The target was a nuclear transport factor 2 family protein from Polyangium.

Target sequence: MKEAEARQIIEAYFHAAMKEPDIRVFTAFFAPDGVLEDPVGTPPLRGREAIASFLEAGKSKLGPSEIVVREIITCGSESAVRWSGDLLTKRGERLNIEGIGVFTFDEQNKLRHVREFYDVAKLLAIFS

Starting binder sequence: MLKELYERLQKIPDKSSPEYREAFIEFGKEIFENGKKEAEEFIDPDDKNFVEAALLYYILYVA

Computed backbone of the complex, before any changes:
């Protein structure tokens, strides 16, 4: 997979996660048996239904928010991404956060595995 | 109590299983209700996010 293709898909993925009201737009980025670890250290979410439930729970606590790809390094079907988030809670609290995601694609350019790394304590502060 | 829950989690091989998820929620709930001070006595310092992740998961997914 070319880096430009991976970047385009990953940017659309983050946009869908933050902006798209239809959760199926987001979960369609995953293969049917795709796995999300968000963050790494929590139980892996396997399959589109588990991933949808997780995102809906998180989105229920957020107002207008954005995640931006800052750097990407692509090797074969895998991409390591440094991103930054400008998150707003529904209570009006604002957080700037950075993280690293590792994105593994299948042969149809669907996500087989996504692993997200970020400072969990920082995120906890706005949801407490 | 919190150490026993942590050891239970270590014994469950499939972290995608309902058994692991239930144990992880119980661990997060204990931290939510009683704080994380006890965890600092036995959690590997290099696993710095584990306690916070369990708490976040409980807050977002359960509470």

All structures were computed, and each sequence change was judged by a model's assessment of the predicted interface, not by measurement.

The first step was A53R, in the binder's fourth helix, where alanine only grazed target P39, T42 and V120. Predicted affinity increased, and this design became the template, the best so far and the basis for further replacements. Arginine lay against all three residues and target G41, although binder N49 and E52 lost some packing. The longer side chain probably bridged a gap that alanine had left open.

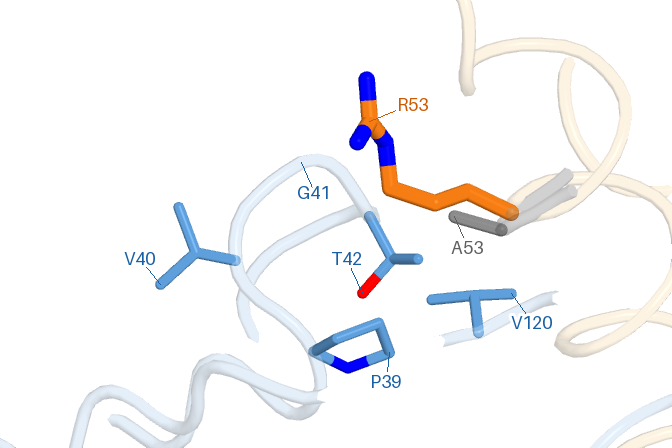
A53R beside target P39, G41, T42 and V120, with the old side chain gray, the new one orange and the target's residues blue. Each close-up shows one of several predicted models, with close polar atoms joined by dashes; the text counts only contacts that most of the models share.

One helical turn along, Y57F removed the hydroxyl from a ring that rested on target T42 and P43. Predicted affinity rose, and the replacement was kept. Phenylalanine held both contacts and added target F54, which binder R21 and I25 now also reached, while binder S16 lost its hydrogen bond to target R46. A less polar ring may have suited this hydrophobic patch.

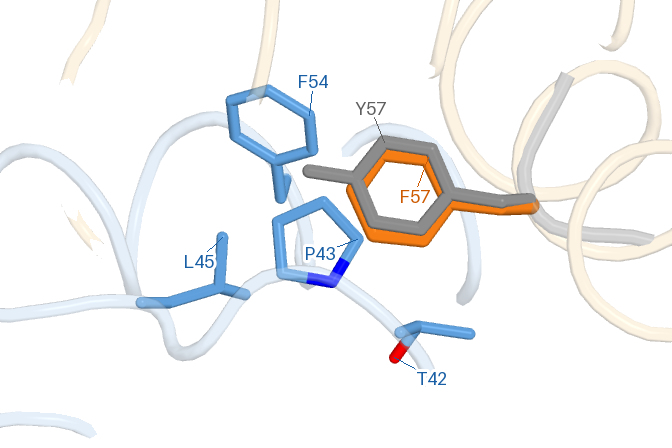
Y57F with target T42, P43, L45 and F54.

F57W then enlarged that ring where it met target T42, P43 and F54. Predicted affinity was essentially unchanged, so the template retained phenylalanine. Tryptophan additionally touched target L45 and hydrogen-bonded to the backbone of target D38, but binder R21 and I25 came away from F54. The gains and losses may have cancelled.

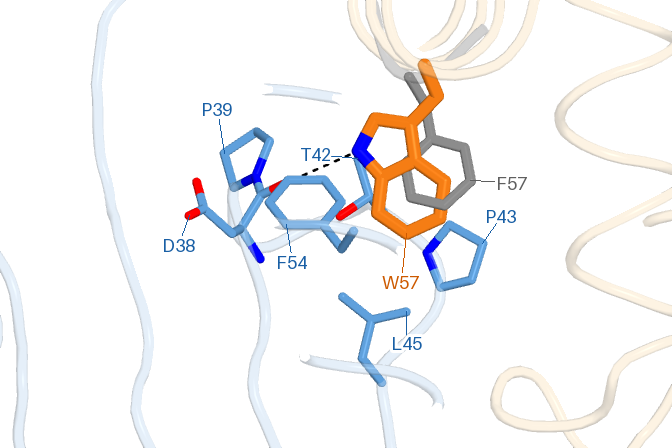
F57W among target D38, T42, P43, L45 and F54.

The next step combined F57W with N49G and L60I, all in the fourth helix. N49 had no stable partner, F57 lay on target T42, P43 and F54, and L60 touched target G58, K61 and F127. The combination increased predicted affinity and became the template. Tryptophan again reached the target's L45 and D38 backbone, isoleucine settled against target F54 and A57, and binder R53 gained a hydrogen bond to the backbone of target G41. Glycine made no lasting contact. Since tryptophan alone had been neutral, the gain presumably needed at least one of its companions.

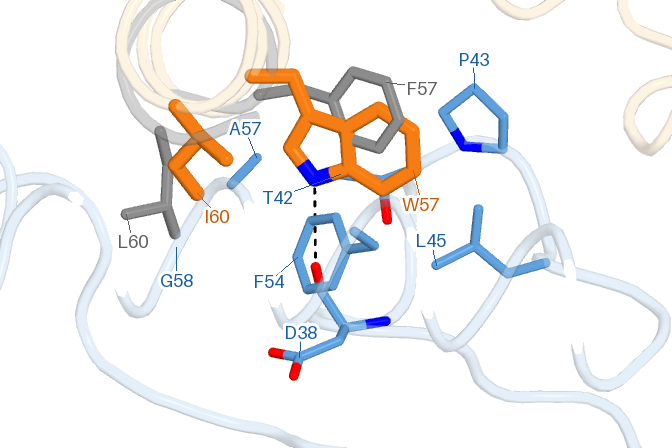
F57W and L60I with target D38, T42, P43, L45, F54 and A57.

R21L, Y61M and A63V came together. In the second helix, R21 brushed target P43, L45 and A50; near the binder's end, Y61 leaned on target F54 and the A63 backbone hydrogen-bonded to target K61. Predicted affinity fell sharply, and the set was discarded. Leucine packed against P43 and methionine still met F54, but K61 lost its bonds to binder residues 59 and 63, and binder W57 traded its bond to target D38 for one to T42. Losing those bonds or the aromatic ring could have been costly, though no replacement was isolated.

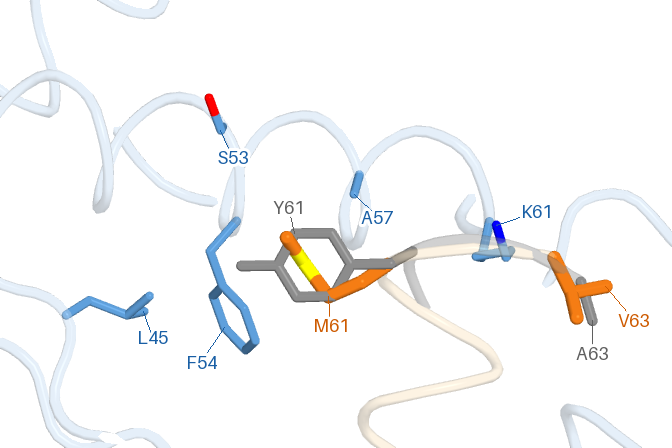
Y61M and A63V near target F54, A57 and K61.

L5I, in the first helix and off the interface, was paired with E52T, where glutamate lay against target V120 and L124. With predicted affinity about level, neither was retained. Threonine kept only the L124 contact, suggesting that glutamate's packing on V120 contributed little.

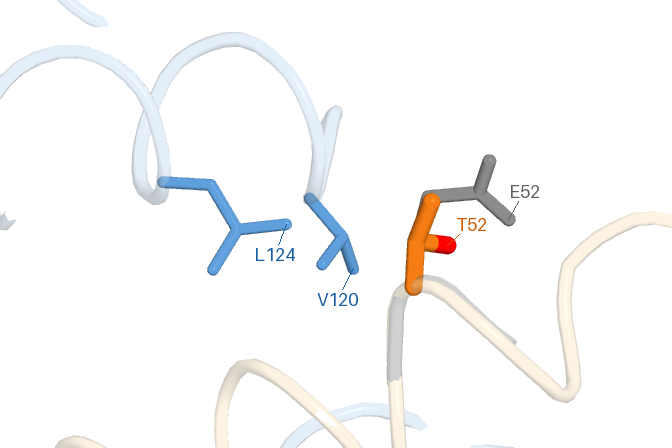
E52T beside target V120 and L124.

Y20M, L56E and Y61W followed. Y20 had rested on target P43, L56 on target V120, L123 and L124, and Y61 on target F54. A large decrease in predicted affinity left the template as it was. Methionine kept P43, tryptophan touched target S53 as well as F54, and glutamate hydrogen-bonded to target Y118 but lost L124. Placing a carboxylate among aliphatic side chains was a plausible cause, since a hydrogen bond seldom repays the cost of stripping water from a charge. The other two replacements may also have contributed.

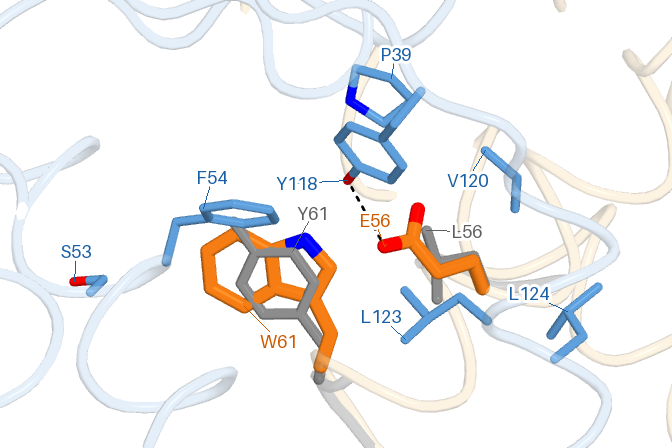
L56E and Y61W with target S53, F54, Y118, V120, L123 and L124.

L5I was then tried alone, at a leucine with no persistent target contact. Predicted affinity held steady, and leucine stayed. Isoleucine did not reach the target either, and the binder apparently accommodated both isomers.

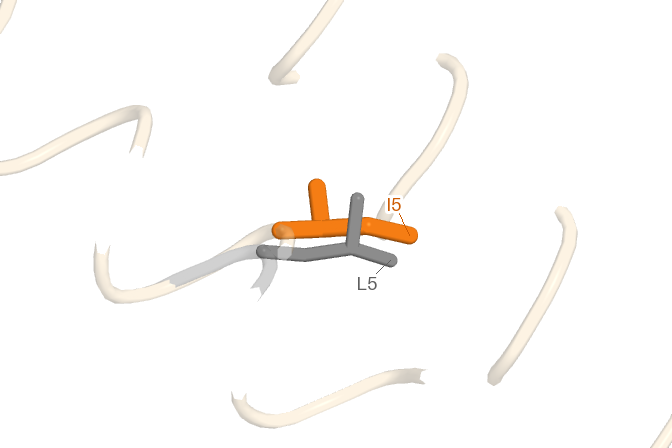
L5I, with no target residue near enough to show.

D47N neutralized a binder loop aspartate that had no regular partner on the target. It made no appreciable difference to predicted affinity and was dropped. Asparagine likewise stayed clear. Binder R53 touched target V120 and moved its hydrogen bond from the backbone of target G41 to that of V40, seemingly an even exchange.

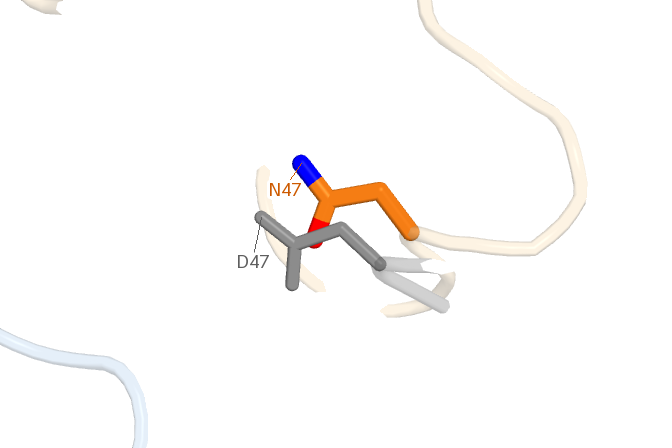
D47N, with no target residue in range.

In the fourth helix, L55M and L56M replaced adjacent leucines, the first touching target L124 and the second target V120, L123 and L124. Predicted affinity decreased, so both leucines remained. M55 preserved its contact, but M56 held only V120. Branched leucine probably fitted this patch better than flexible methionine, and the contacts pointed to position 56, although the two were not tested separately.

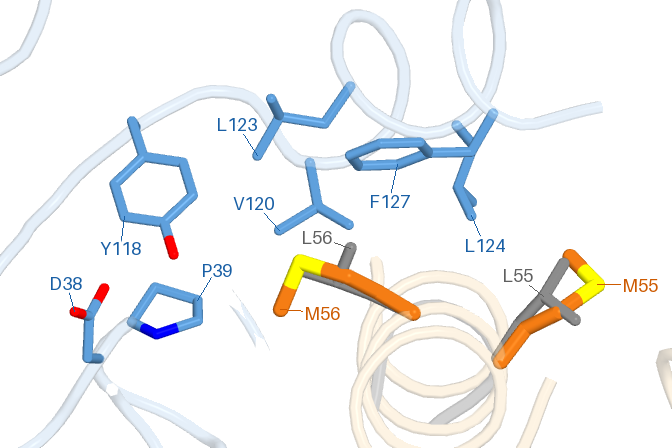
L55M and L56M facing target V120, L123, L124 and F127.

I60V shortened the side chain lying on target F54 and A57, while A63D changed the terminal residue whose backbone bonded to target K61. Predicted affinity scarcely moved, and the template stood. Valine retained both packing partners. Aspartate disengaged, but K61 now bonded to the backbone of binder residues 60 and 62, which may have compensated.

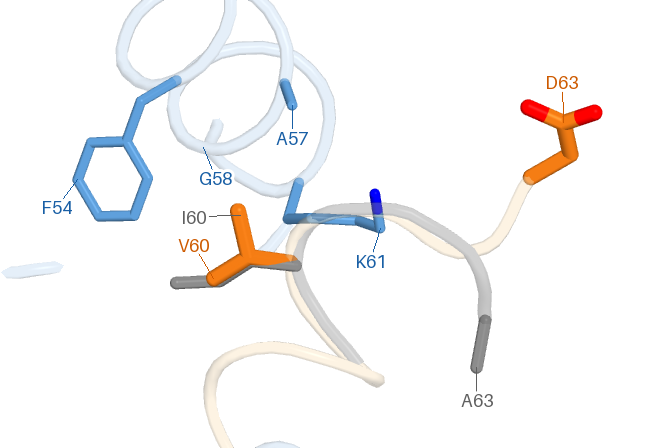
I60V and A63D with target F54, A57, G58 and K61.

D44P altered a binder loop residue that did not engage the target. The result was a similar predicted affinity, and it was not carried forward. Proline formed no contact either; the loop seemed to accept its restricted backbone without benefit.

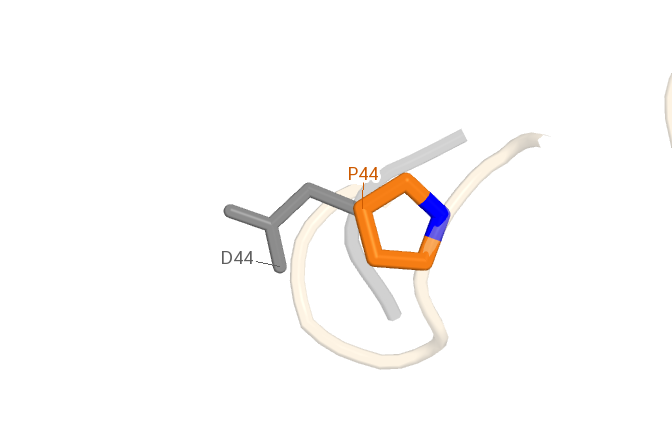
D44P, with no target residue close by.

In the second helix, A23L enlarged an alanine that lacked any consistent target contact. Predicted affinity stayed where it was, as did the template. Leucine also found no partner, so its extra hydrophobic surface presumably added nothing to the interface.

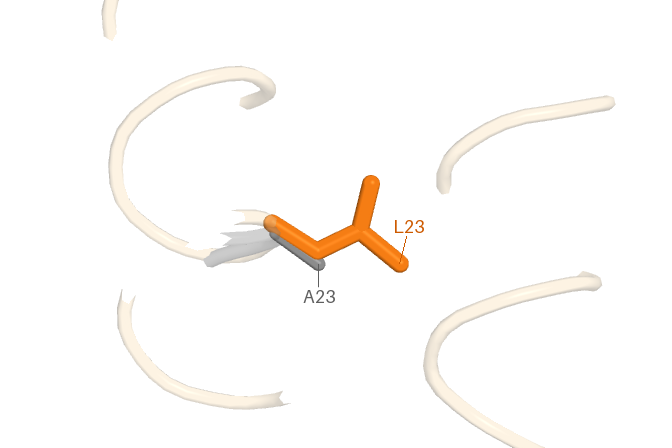
A23L, with no target residue close enough to appear.

S16Y put a ring on a binder loop where serine touched target P44. This left predicted affinity much the same, and serine was retained. Tyrosine spread across target V35, P44 and R46, but the broader contact did not translate into a gain, perhaps because it lay at the rim of the site.

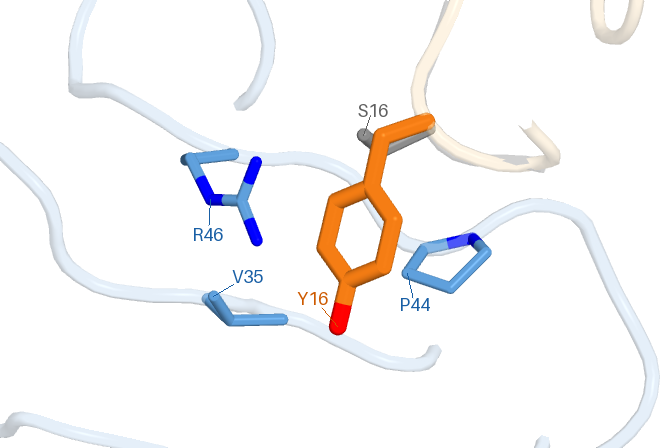
S16Y against target V35, P44 and R46.

V51P was next combined with E52T, early in the fourth helix. V51 had no stable contact, whereas E52 lay on target V120 and L124. Predicted affinity increased, and both entered the template. Proline stayed off the target, and threonine now packed against target V120 and A121. Because E52T had been neutral alongside L5I, proline seemed to matter, alone or with threonine. Proline is often well accommodated in a helix's first turn, and it may have steadied this one and repositioned its neighbour.

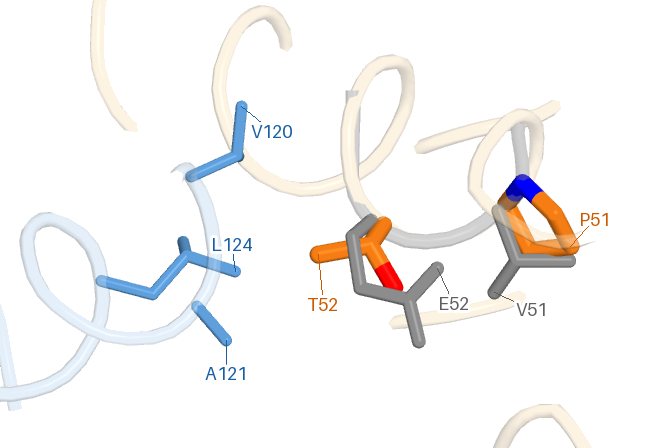
V51P and E52T near target V120, A121 and L124.

I60T introduced a hydroxyl where isoleucine met target F54 and A57. No clear change in predicted affinity followed, and isoleucine stayed. Threonine kept both contacts, although binder A63 lost its bond to target K61. Isoleucine, valine and threonine all branch at the beta carbon, so shape may have mattered more here than size or polarity.

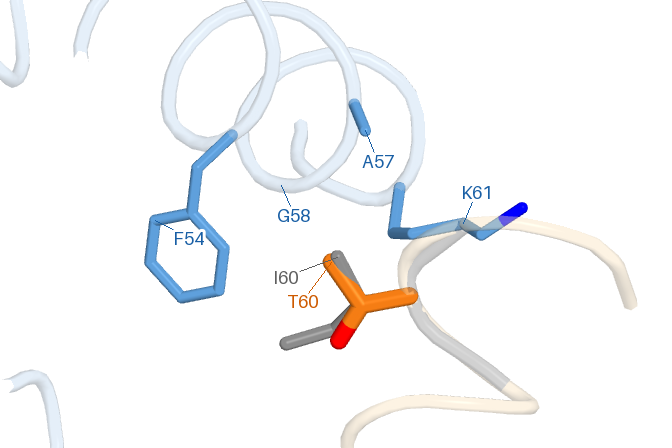
I60T beside target F54, A57, G58 and K61.

Another step joined Y20R, R21K and A63P. Y20 lay on target P43, R21 skimmed target P43, L45 and A50, and the A63 backbone bonded to target K61. Predicted affinity dropped steeply, and none was kept. Arginine and lysine only grazed P43, and K61 lost its bonds to binder residues 59 and 63. The bond from 63 had been lost before without penalty, so weaker packing on P43 or loss of the bond from I59 seemed likelier causes.

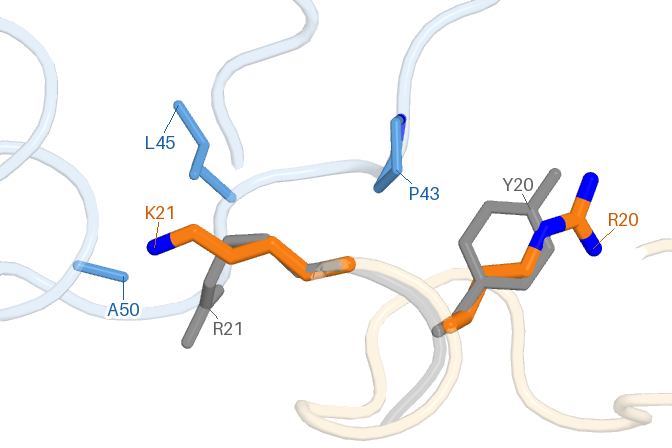
Y20R and R21K with target P43, L45 and A50.

Y20F, F24M and R53Y all faced the same target loop. Y20 touched its P43, F24 its T42 and P43, and R53 its P39, G41 and T42, with a hydrogen bond to the G41 backbone. The step greatly decreased predicted affinity and was set aside. F20 kept P43, M24 lost T42, and Y53 reached target V120 but gave up P39 and the hydrogen bond. Binder W57 also lost its bond to target D38, and binder T52 and L56 shed some packing. A looser hold on the loop was the likely cause, though it could not be assigned to one replacement.

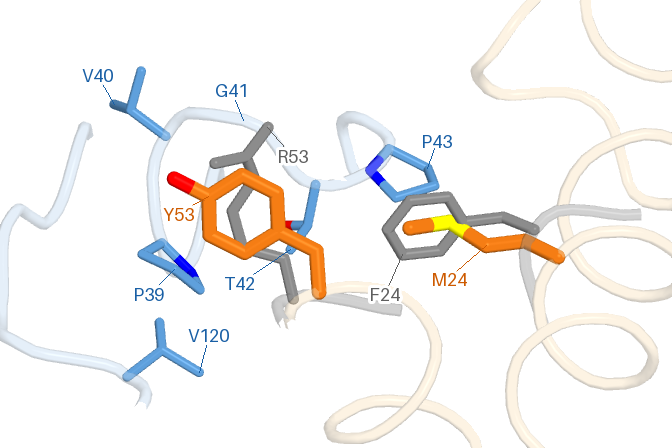
F24M and R53Y along target P39, G41, T42, P43 and V120.

T52Y and Y61I changed opposite ends of the fourth helix, where T52 met target V120 and A121 and Y61 met target F54. Predicted affinity decreased substantially, and the template was retained. The binder shifted on the target: tyrosine found no stable partner, isoleucine touched target F54, A57 and G58, and binder R53 left target P39 and G41 for L124. A bulky ring may not have fitted at 52, or the ring at 61 may have been needed to hold the orientation.

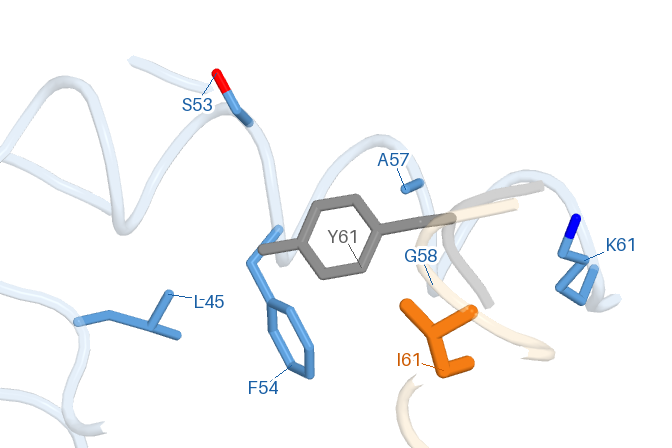
Y61I with target F54, A57, G58 and K61.

The best design overall was therefore the template formed by V51P and E52T. It carried N49G, V51P, E52T, A53R, Y57W and L60I relative to the start, with much higher predicted affinity and a confidently modelled interface.

Final binder sequence: MLKELYERLQKIPDKSSPEYREAFIEFGKEIFENGKKEAEEFIDPDDKGFPTRALLWYIIYVA

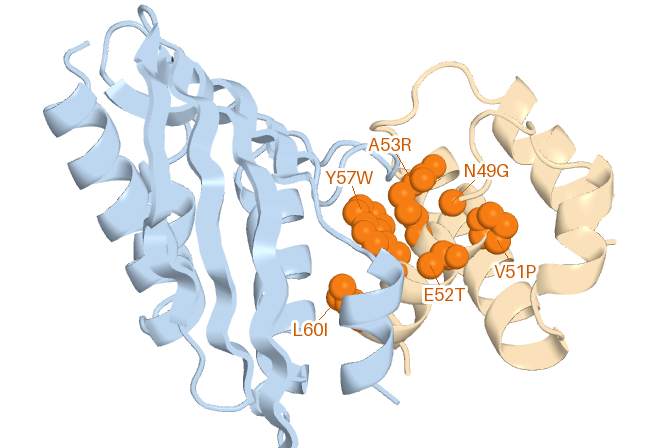
The final complex, with the target pale blue, the binder pale orange and the side chains that differ from the start as orange spheres.

Taken together, the predictions favored a binder whose fourth helix gripped the target's D38 to L45 loop and covered the hydrophobic patches around target F54 and V120. On the binder, they favored arginine at 53, long enough to lie along the loop and bond to its backbone, and phenylalanine or tryptophan at 57, spanning the loop and F54. Leucine at 56 suited target V120, L123 and L124, with binder L55 beside it. A beta-branched residue served at 60, and proline and threonine worked as a pair at 51 and 52. The best design also kept aromatic rings at binder 20, 24 and 61, and a backbone bond from I59 to target K61.

The predictions disfavored combinations that put a charge or methionine at binder 56, placed tyrosine at 52 or 53, removed the rings at 20 or 24, or replaced Y61, though each warning came from several replacements made together. Isolated changes away from the interface, or extra contact at its rim, brought no predicted gain.